# Side-chain replacements in a minibinder against a Brassica protein

The target is the No apical meristem-associated C-terminal domain-containing protein from Brassica.

Target sequence: DEARPVGVKASKAKGKSSVSKQASLEEKEKERKEFQNVWELREKDFALKDKLNKQKLLDKLMGKTEPLSELELALKEQLIRDMLCI

Starting binder sequence: MSELEELKRQVLESVSDAEKARDAIAIFERRFASPGGFSSEEIVRALEAAYERYGGRGSASAREARMAARFIAEQRDAPPREFARLIMIFMNMI

Predicted starting complex, target first:
């Protein structure tokens, strides 16, 4: 079998079949790219909501009149660090 | 193990809906309770089941949720902290 003529062009599978497979792969890649863009938006949305929730939690901890438990104190310190970027 | 309990706590804090948070924790626990015991296919089914329970409450379409579930399942070998984050994002979007 002549390894070059058919394999080089991939034309043995017919150009139509090759074009159809290439179009399917291009559609899947477009779909993947579109998903990545949407996922990035979901990621940013979650990050904003999570930041807001942590601010609310810190506000609750700072407003408590009773002594904080060891776990609550550690959480408060971590939240303050996150806000100050230290 | 201490890391696992910390991550469960983070899920409870970051997923405000208690039922969603419990489902997220269950998925997370199952992934890490037995090495190799929770396959990518099982992860997809679990996340799709969560969408069926909560679909229509969030902004994600069924198609988007399916693609996200498959993406997250592809990350099954990610570090536990990253996998938990993916689950939390998923629960937030559905």
């Amino acid at each position: 079998d002549e390894a070059r003529p058919v394999g080089v062009k991939a034309s043995k599978a017919k150009g139509k079949s090759s074009v159809s497979k290439q179009a399917s792969l291009e559609e899947k890649e477009k779909e993947r790219k579109e998903f990545q863009n949407v996922w990035e938006l979901r990621e940013k949305d979650f990050a904003l909501k999570d930041k807001l929730n942590k601010q609310k939690l810190l506000d609750k901890l700072m407003g408590k009149t009773e002594p904080l438990s060891e776990l609550e104190l550690a959480l408060k310190e971590q939240l303050i660090r996150d806000m100050l970027c230290i | 193990m201490s890391e696992l309990e910390e991550l469960k706590r983070q899920v409870l804090e970051s997923v405000s809906d208690a039922e969603k948070a419990r489902d997220a924790i269950a998925i997370f626990e199952r992934r890490f309770a037995s090495p190799g015991g929770f396959s990518s296919e099982e992860i997809v089914r679990a996340l799709e089941a969560a969408y069926e329970r909560y679909g229509g409450r969030g902004s994600a379409s069924a198609r988007e949720a399916r693609m996200a579930a498959r993406f997250i399942a592809e990350q099954r070998d990610a570090p536990p902290r990253e996998f938990a984050r993916l689950i939390m994002i998923f629960m937030n979007m559905i």

All structures and effects described here come from comparing computed predictions, and none is measured.

## Helix 4 and the target's aromatic side chains

Should F71N be avoided? The binder's Phe71, on helix 4, lies against the target's Phe35 and Trp39. Yes, predicted binding drops sharply. The variant cannot be placed reliably on the target, probably because a small, polar asparagine is a poor partner for these aromatic rings. The starting design remains the template, meaning the best design so far, on which each trial is built.

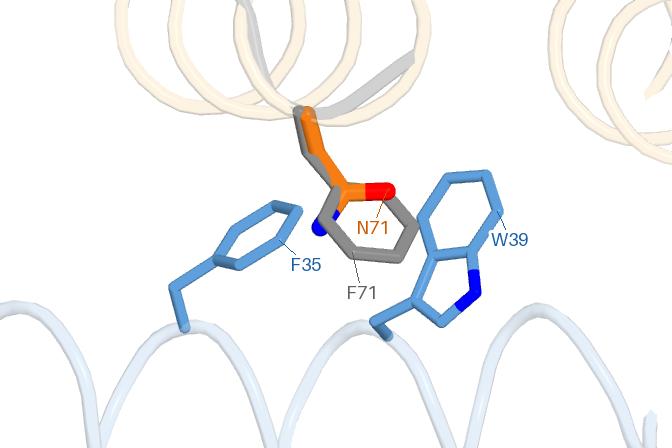
F71N is laid onto the earlier design's pose beside target Phe35 and Trp39, with the old side chain in gray, the new one in orange and the target's residues in blue. Each close-up shows one of several predicted models, with close polar atoms joined by dashes; some don't hold up in repeat predictions, and the text doesn't count them.

Is this binder improved by M67R? Met67, a turn earlier on helix 4, rests on the target's Phe35. It appears not; predicted binding is far worse. Again no dependable complex emerges, which suggests that a long, charged side chain is hard to accommodate on this nonpolar patch. The template keeps Met67.

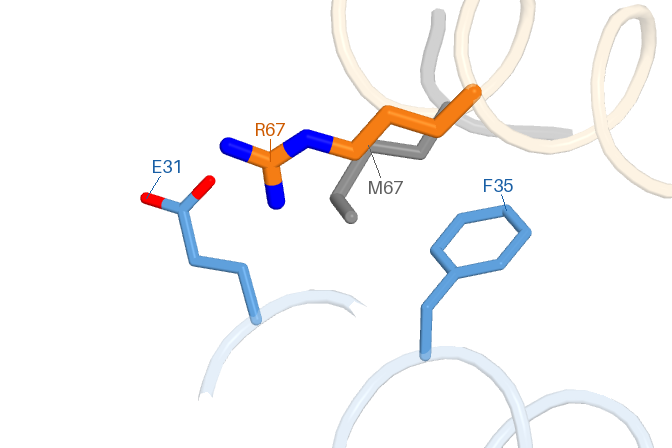
M67R is shown with target Glu31 and Phe35.

## Helix 1 near the target's Gln78 and Asp82

What does E6R do to binding? The binder's Glu6, on helix 1, has no consistent contact with the target. The replacement enhances predicted binding. Arg6 only grazes the target's Gln78, so direct contacts do little to explain the gain, though removing a negative charge in the region of the target's Asp82 may help. E6R is carried forward into the template.

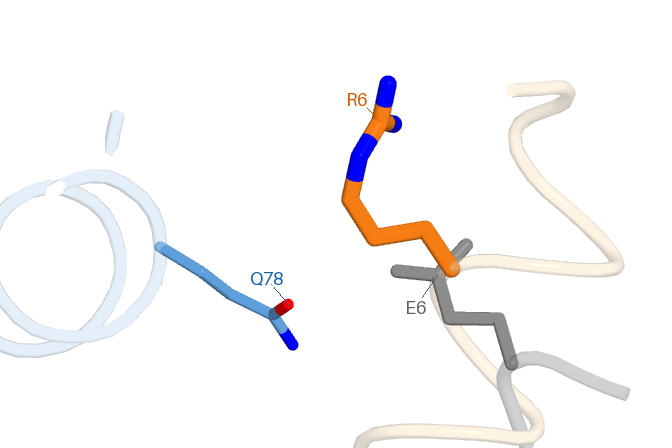
E6R is shown with target Gln78.

Is binding lower or higher after E13I? Glu13, further along helix 1, holds its negative charge close to that of the target's Asp82. Higher, according to the prediction. Ile13 packs against the target's Lys54 and Leu75 and forms a backbone hydrogen bond with Asn53. The replacement probably both relieves repulsion and supplies a nonpolar surface suited to leucine and the hydrocarbon stem of lysine. The template now carries E6R/E13I.

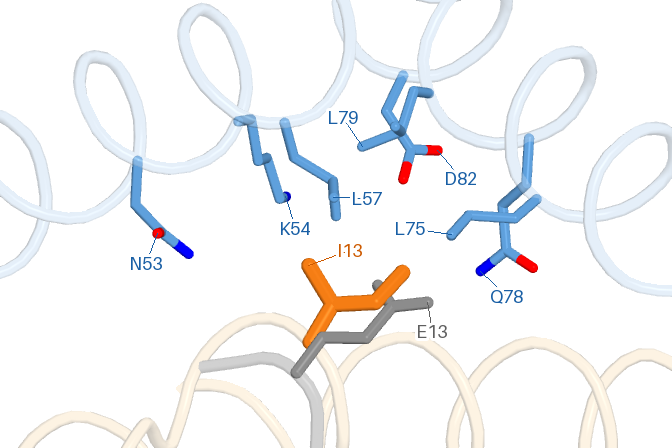
E13I appears among target Asn53, Lys54, Leu57, Leu75, Gln78, Leu79 and Asp82.

## Contacts across helices 5, 4 and 1

Does the I89L variant bind the target more tightly than the template? Ile89, on the binder's helix 5, sits among the target's Trp39, Arg42, Glu43 and Phe46. No, modelled binding is essentially unchanged. Leucine reaches the same residues, with small shifts elsewhere in the interface, and its matching size and nonpolar character likely let it fill the same space. Ile89 stays.

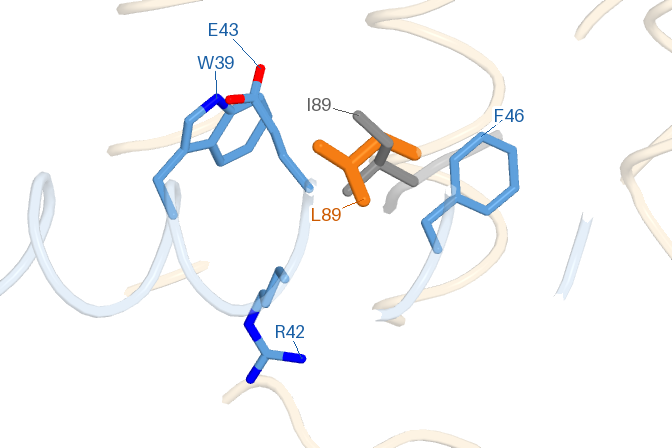
I89L appears among target Trp39, Arg42, Glu43 and Phe46.

Would you expect E64Q to help this binder engage the target? Glu64, on helix 4, touches the target's Val38 and forms a salt bridge with Arg42. No, predicted engagement seems unaffected. Gln64 loses the Val38 contact and meets Arg42 through a hydrogen bond, so a negative charge appears dispensable here. The template retains Glu64.

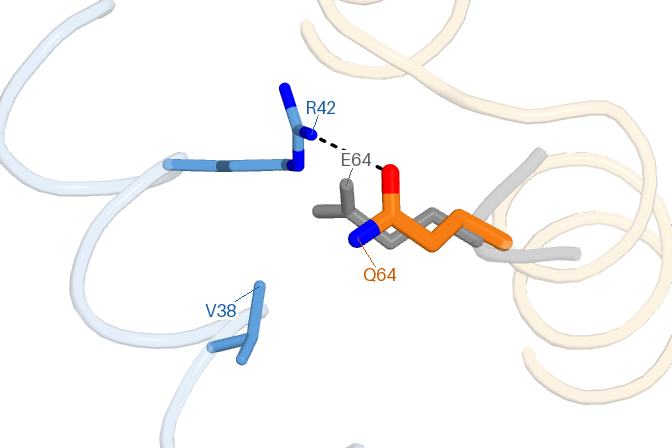
E64Q is drawn beside target Val38 and Arg42.

Should R63K be avoided? The binder's Arg63, also on helix 4, forms a salt bridge with the target's Glu31. Not necessarily; it is predicted to be neutral. Lys63 preserves the bridge and also packs against Glu31, suggesting that either long, positive side chain can serve. With no gain, Arg63 stays.

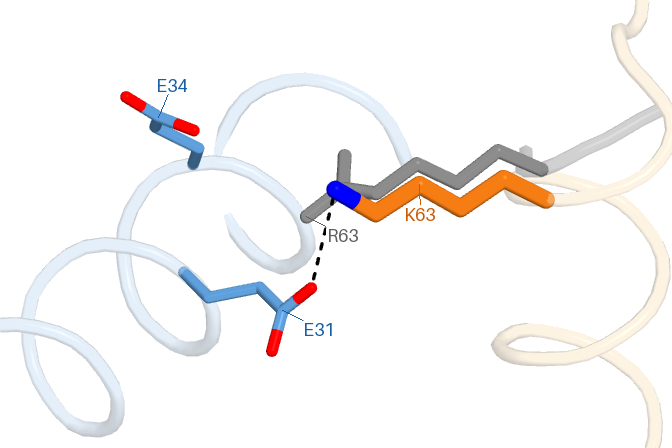
R63K is drawn beside target Glu31 and Glu34.

Is this binder improved by M67L? In the current template, Met67 on helix 4 lies against both Glu31 and Phe35 of the target. It appears not; computed binding hardly changes. Leu67 maintains these contacts. Unlike the arginine tried earlier, it keeps the position nonpolar, which may be why it is tolerated. The replacement is not carried forward.

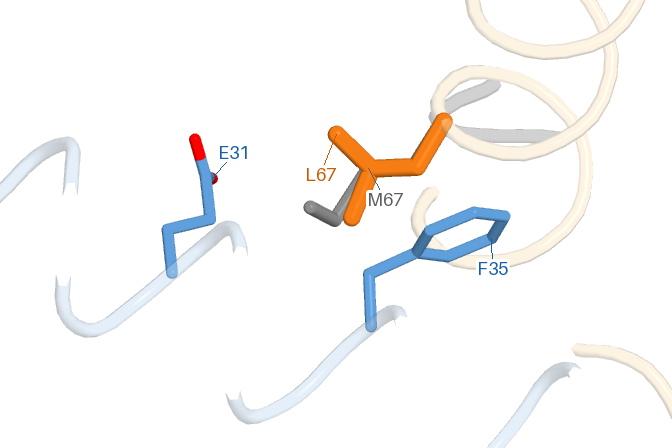
M67L is shown with target Glu31 and Phe35.

What effect does I13A have on binding? Ile13, on the binder's helix 1, packs against the target's Lys54 and Leu75 and has a backbone hydrogen bond with Asn53. The replacement impairs predicted binding. Ala13 retains the hydrogen bond but loses the packing. Since alanine is also uncharged, this suggests that isoleucine contributes through its nonpolar bulk, beyond simply removing the original glutamate. The template keeps Ile13.

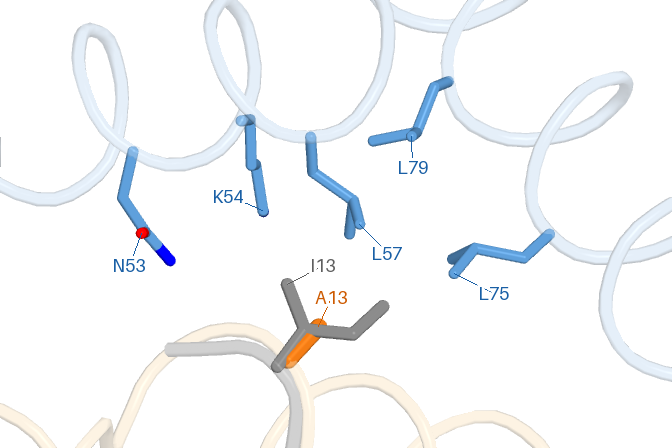
I13A appears among target Asn53, Lys54, Leu57, Leu75 and Leu79.

## Around the target's Trp39 and Arg42

Is binding lower or higher after S59D? Ser59, in a binder loop, forms a hydrogen bond with the target's Arg42. Neither; the prediction is essentially the same. Asp59 makes a salt bridge with that arginine instead. The added attraction may be offset by the cost of drawing a charged group away from water, or may matter little because the binder's Glu64 already pairs with Arg42. Ser59 stays.

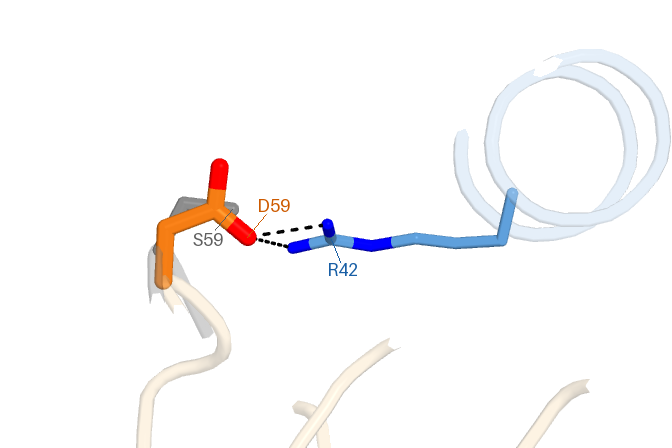
S59D is shown with target Arg42.

Does the I89F variant hold the target more tightly than the template does? Ile89, on helix 5, is surrounded by the target's Trp39, Arg42, Glu43 and Phe46. No; predicted binding is far weaker. There is no trustworthy bound arrangement from which to read new contacts. Because leucine is tolerated and phenylalanine is also nonpolar, the likely problem is the size and rigidity of the ring. Ile89 remains in place.

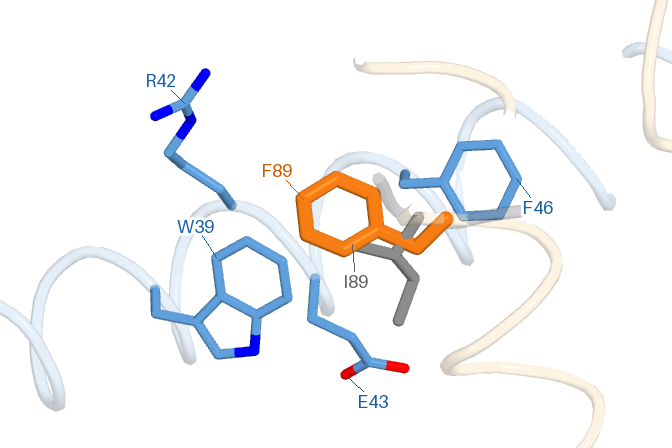
I89F is drawn with target Trp39, Arg42, Glu43 and Phe46.

Would you expect E64D to help the binder engage its target? Glu64 reaches from helix 4 to touch the target's Val38 and make a salt bridge with Arg42. No, engagement seems unaffected in the model. The shorter aspartate keeps the Val38 contact but gives up the bridge. Together with E64Q, this implies that neither interaction is essential on its own. The template is unchanged.

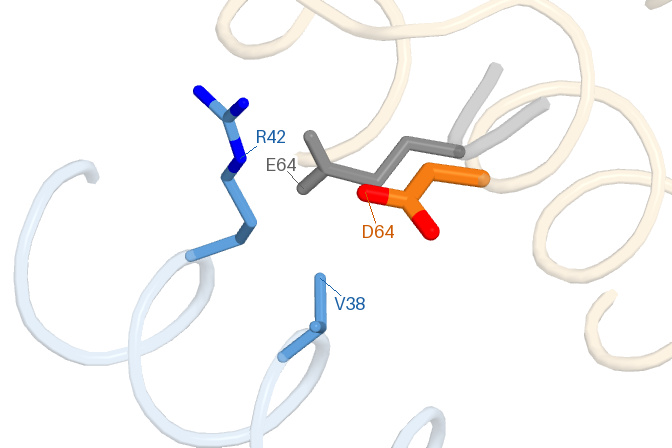
E64D is shown with target Val38 and Arg42.

Should F71L be avoided? The ring of Phe71, on the binder's helix 4, meets the target's Phe35 and Trp39. Not necessarily; the computed effect is neutral. Leu71 lies against the same rings, and the binder's Arg63 adds packing on the target's Glu31. Set beside F71N, this suggests that the position needs nonpolar character but not an aromatic ring. Phe71 is retained.

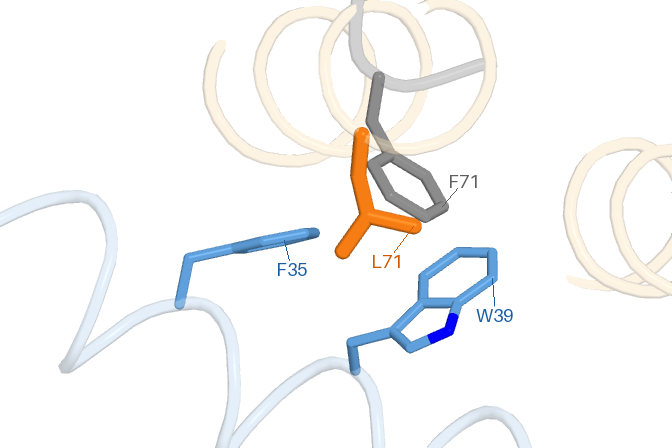
F71L is drawn beside target Phe35 and Trp39.

Is this binder improved by L86N? Leu86, on helix 5, leans on the target's Trp39. It appears not; predicted binding stays about level. Asn86 still touches Trp39, while among other small shifts the binder's Arg85 gains packing on the target's Phe46 and the binder's Asn92 loses it. Position 86 may be less buried than position 71, which would explain why it accepts asparagine. Leu86 stays.

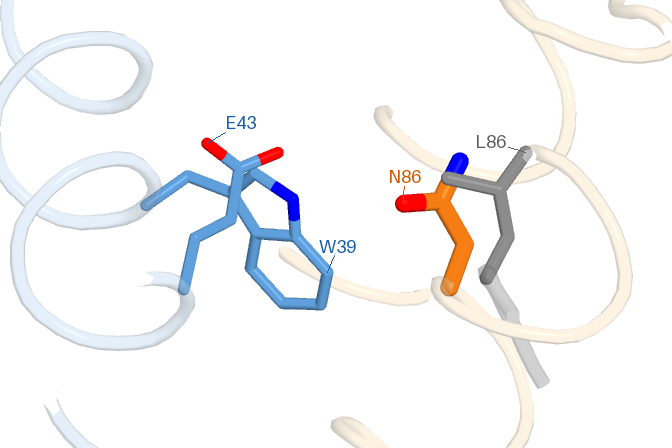
L86N is drawn beside target Trp39 and Glu43.

What does I89W do to binding? Ile89, on the binder's helix 5, occupies the space bordered by the target's Trp39, Arg42, Glu43 and Phe46. The replacement severely impairs predicted binding. As with phenylalanine, the variant finds no convincing placement on the target. The trials at this position point to a snug site that takes a medium aliphatic side chain but lacks room for an aromatic one. The template keeps Ile89.

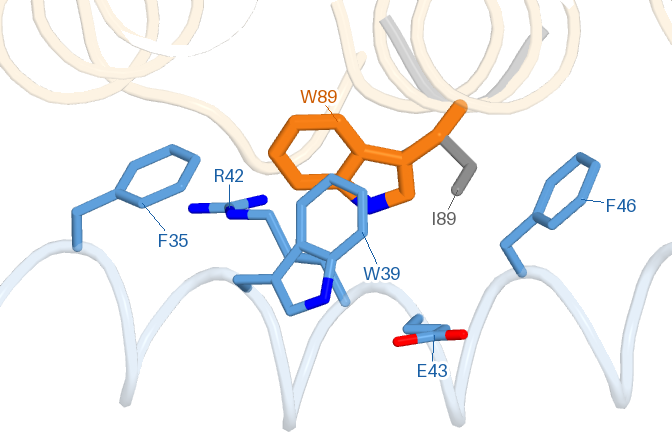
I89W appears among target Phe35, Trp39, Arg42, Glu43 and Phe46.

## Helix 1, its adjoining loop and helix 4

Is binding lower or higher after S16P? Ser16, in the loop after the binder's helix 1, makes no lasting contact with the target. It is predicted to be higher. Pro16 itself only brushes the target's Asn53, but the binder's Arg9 gains packing on the target's Ala74, as does Ile13 on the target's Gln78. Proline restricts the backbone, so it may steady the loop and help seat helix 1. The template becomes E6R/E13I/S16P.

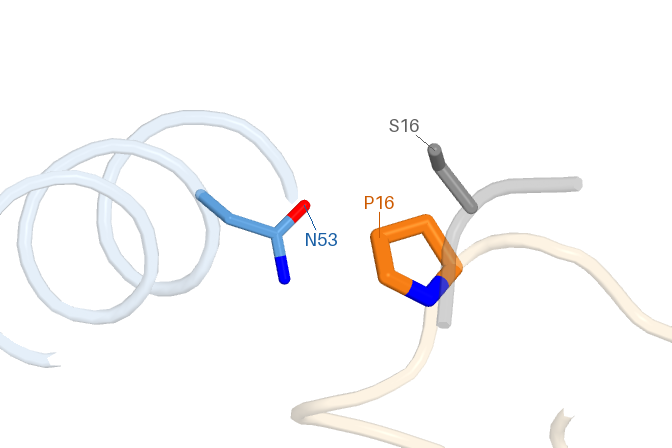
S16P is shown with target Asn53.

Does the Q10R variant bind more tightly than this template? Gln10, on helix 1, makes only glancing contact with the target's Lys54, Gln78 and Asp82. No, predicted binding is essentially unchanged. Arg10 packs against Gln78 and forms a salt bridge with Asp82, but its neighbours rearrange. The binder's Arg6 trades its backbone hydrogen bond with Gln78 for packing, and the target's Leu75 is met by the binder's Leu12 instead of Arg9. Gains and losses may cancel, and Gln10 stays.

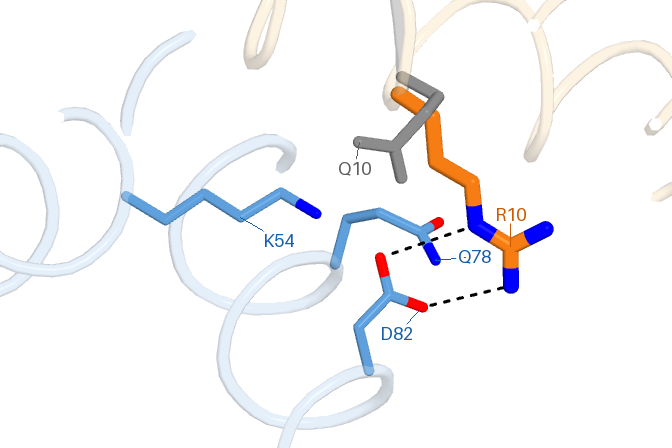
Q10R is drawn with target Lys54, Gln78 and Asp82.

Would you expect M67A to help this binder engage the target? Met67, on helix 4, rests against the target's Phe35 in this template. No, modelled engagement seems unaffected. Even alanine reaches Phe35, while elsewhere the binder's Arg6 gains a salt bridge with the target's Asp82 and Leu12 meets the target's Leu71. A long side chain seems unnecessary here, so the M67R result more likely reflects arginine's charge or bulk than the loss of methionine. Met67 is retained.

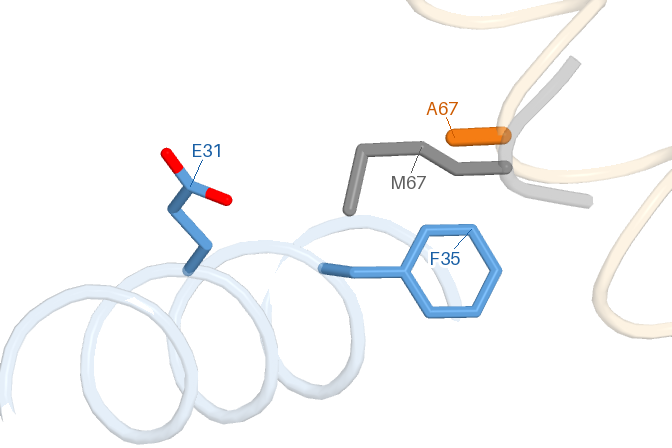
M67A is shown with target Glu31 and Phe35.

Should R9W be avoided? The binder's Arg9, on helix 1, lies across the target's Ala74, Leu75 and Gln78. Yes, predicted binding drops. Trp9 keeps Ala74 and Gln78 but touches the target's Leu71 in place of Leu75. The binder's Ile13 also loses contact with the target's Leu57, and Arg6 exchanges its backbone hydrogen bond with Gln78 for packing. The broad, rigid ring may nudge helix 1 out of its preferred position. Arg9 stays.

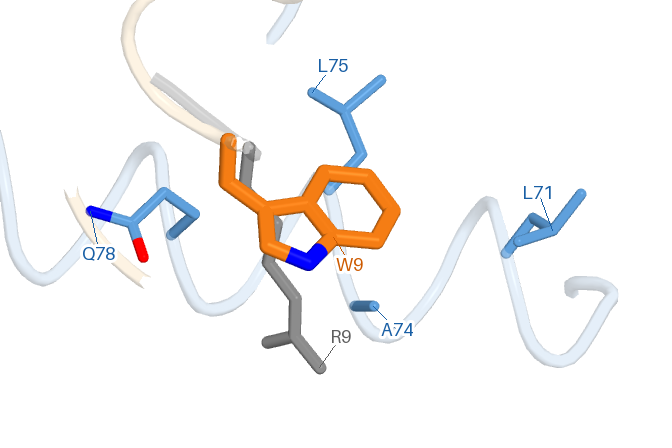
R9W appears among target Leu71, Ala74, Leu75 and Gln78.

## The whole interface

The best design in the series carries E6R/E13I/S16P and is predicted to bind far better than the starting design, with a confidently modelled interface.

Final binder sequence: MSELERLKRQVLISVPDAEKARDAIAIFERRFASPGGFSSEEIVRALEAAYERYGGRGSASAREARMAARFIAEQRDAPPREFARLIMIFMNMI

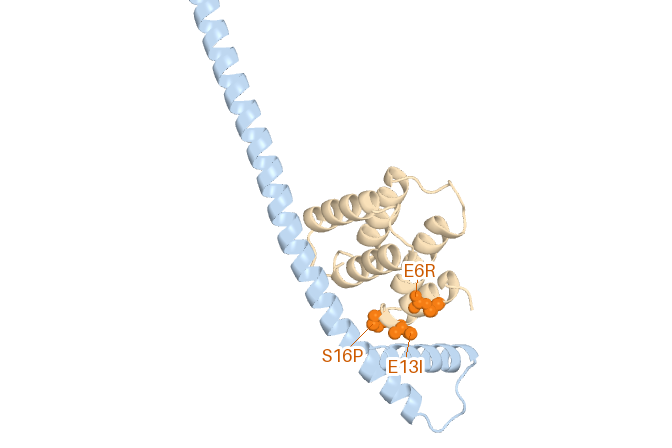
The whole final complex is shown with the target in pale blue, the binder in pale orange and the side chains that differ from the start as orange spheres.

The predictions favor a binder that covers the target's Phe35, Trp39 and Phe46 with nonpolar side chains of suitable size. Binder position 89 calls for isoleucine or leucine, and position 71 for phenylalanine or leucine, while position 67 accepts methionine, leucine or alanine. The binder's Ala68, Ile72, Met88 and Met93 also line this surface, although no trial tests them.

Along helix 1, the predictions favor isoleucine at position 13, packed against the target's Lys54 and Leu75, with arginine at positions 6 and 9 and proline in the loop at 16. The polar contacts from binder positions 59, 63 and 64 tolerate the polar alternatives tried, and new salt bridges from positions 10 or 59 bring no predicted gain.

The choices predicted to cost most are an aromatic ring at binder position 89, asparagine at 71 and arginine at 67. Glutamate or alanine at 13 and tryptophan at 9 carry smaller but clear predicted penalties, and are also best avoided.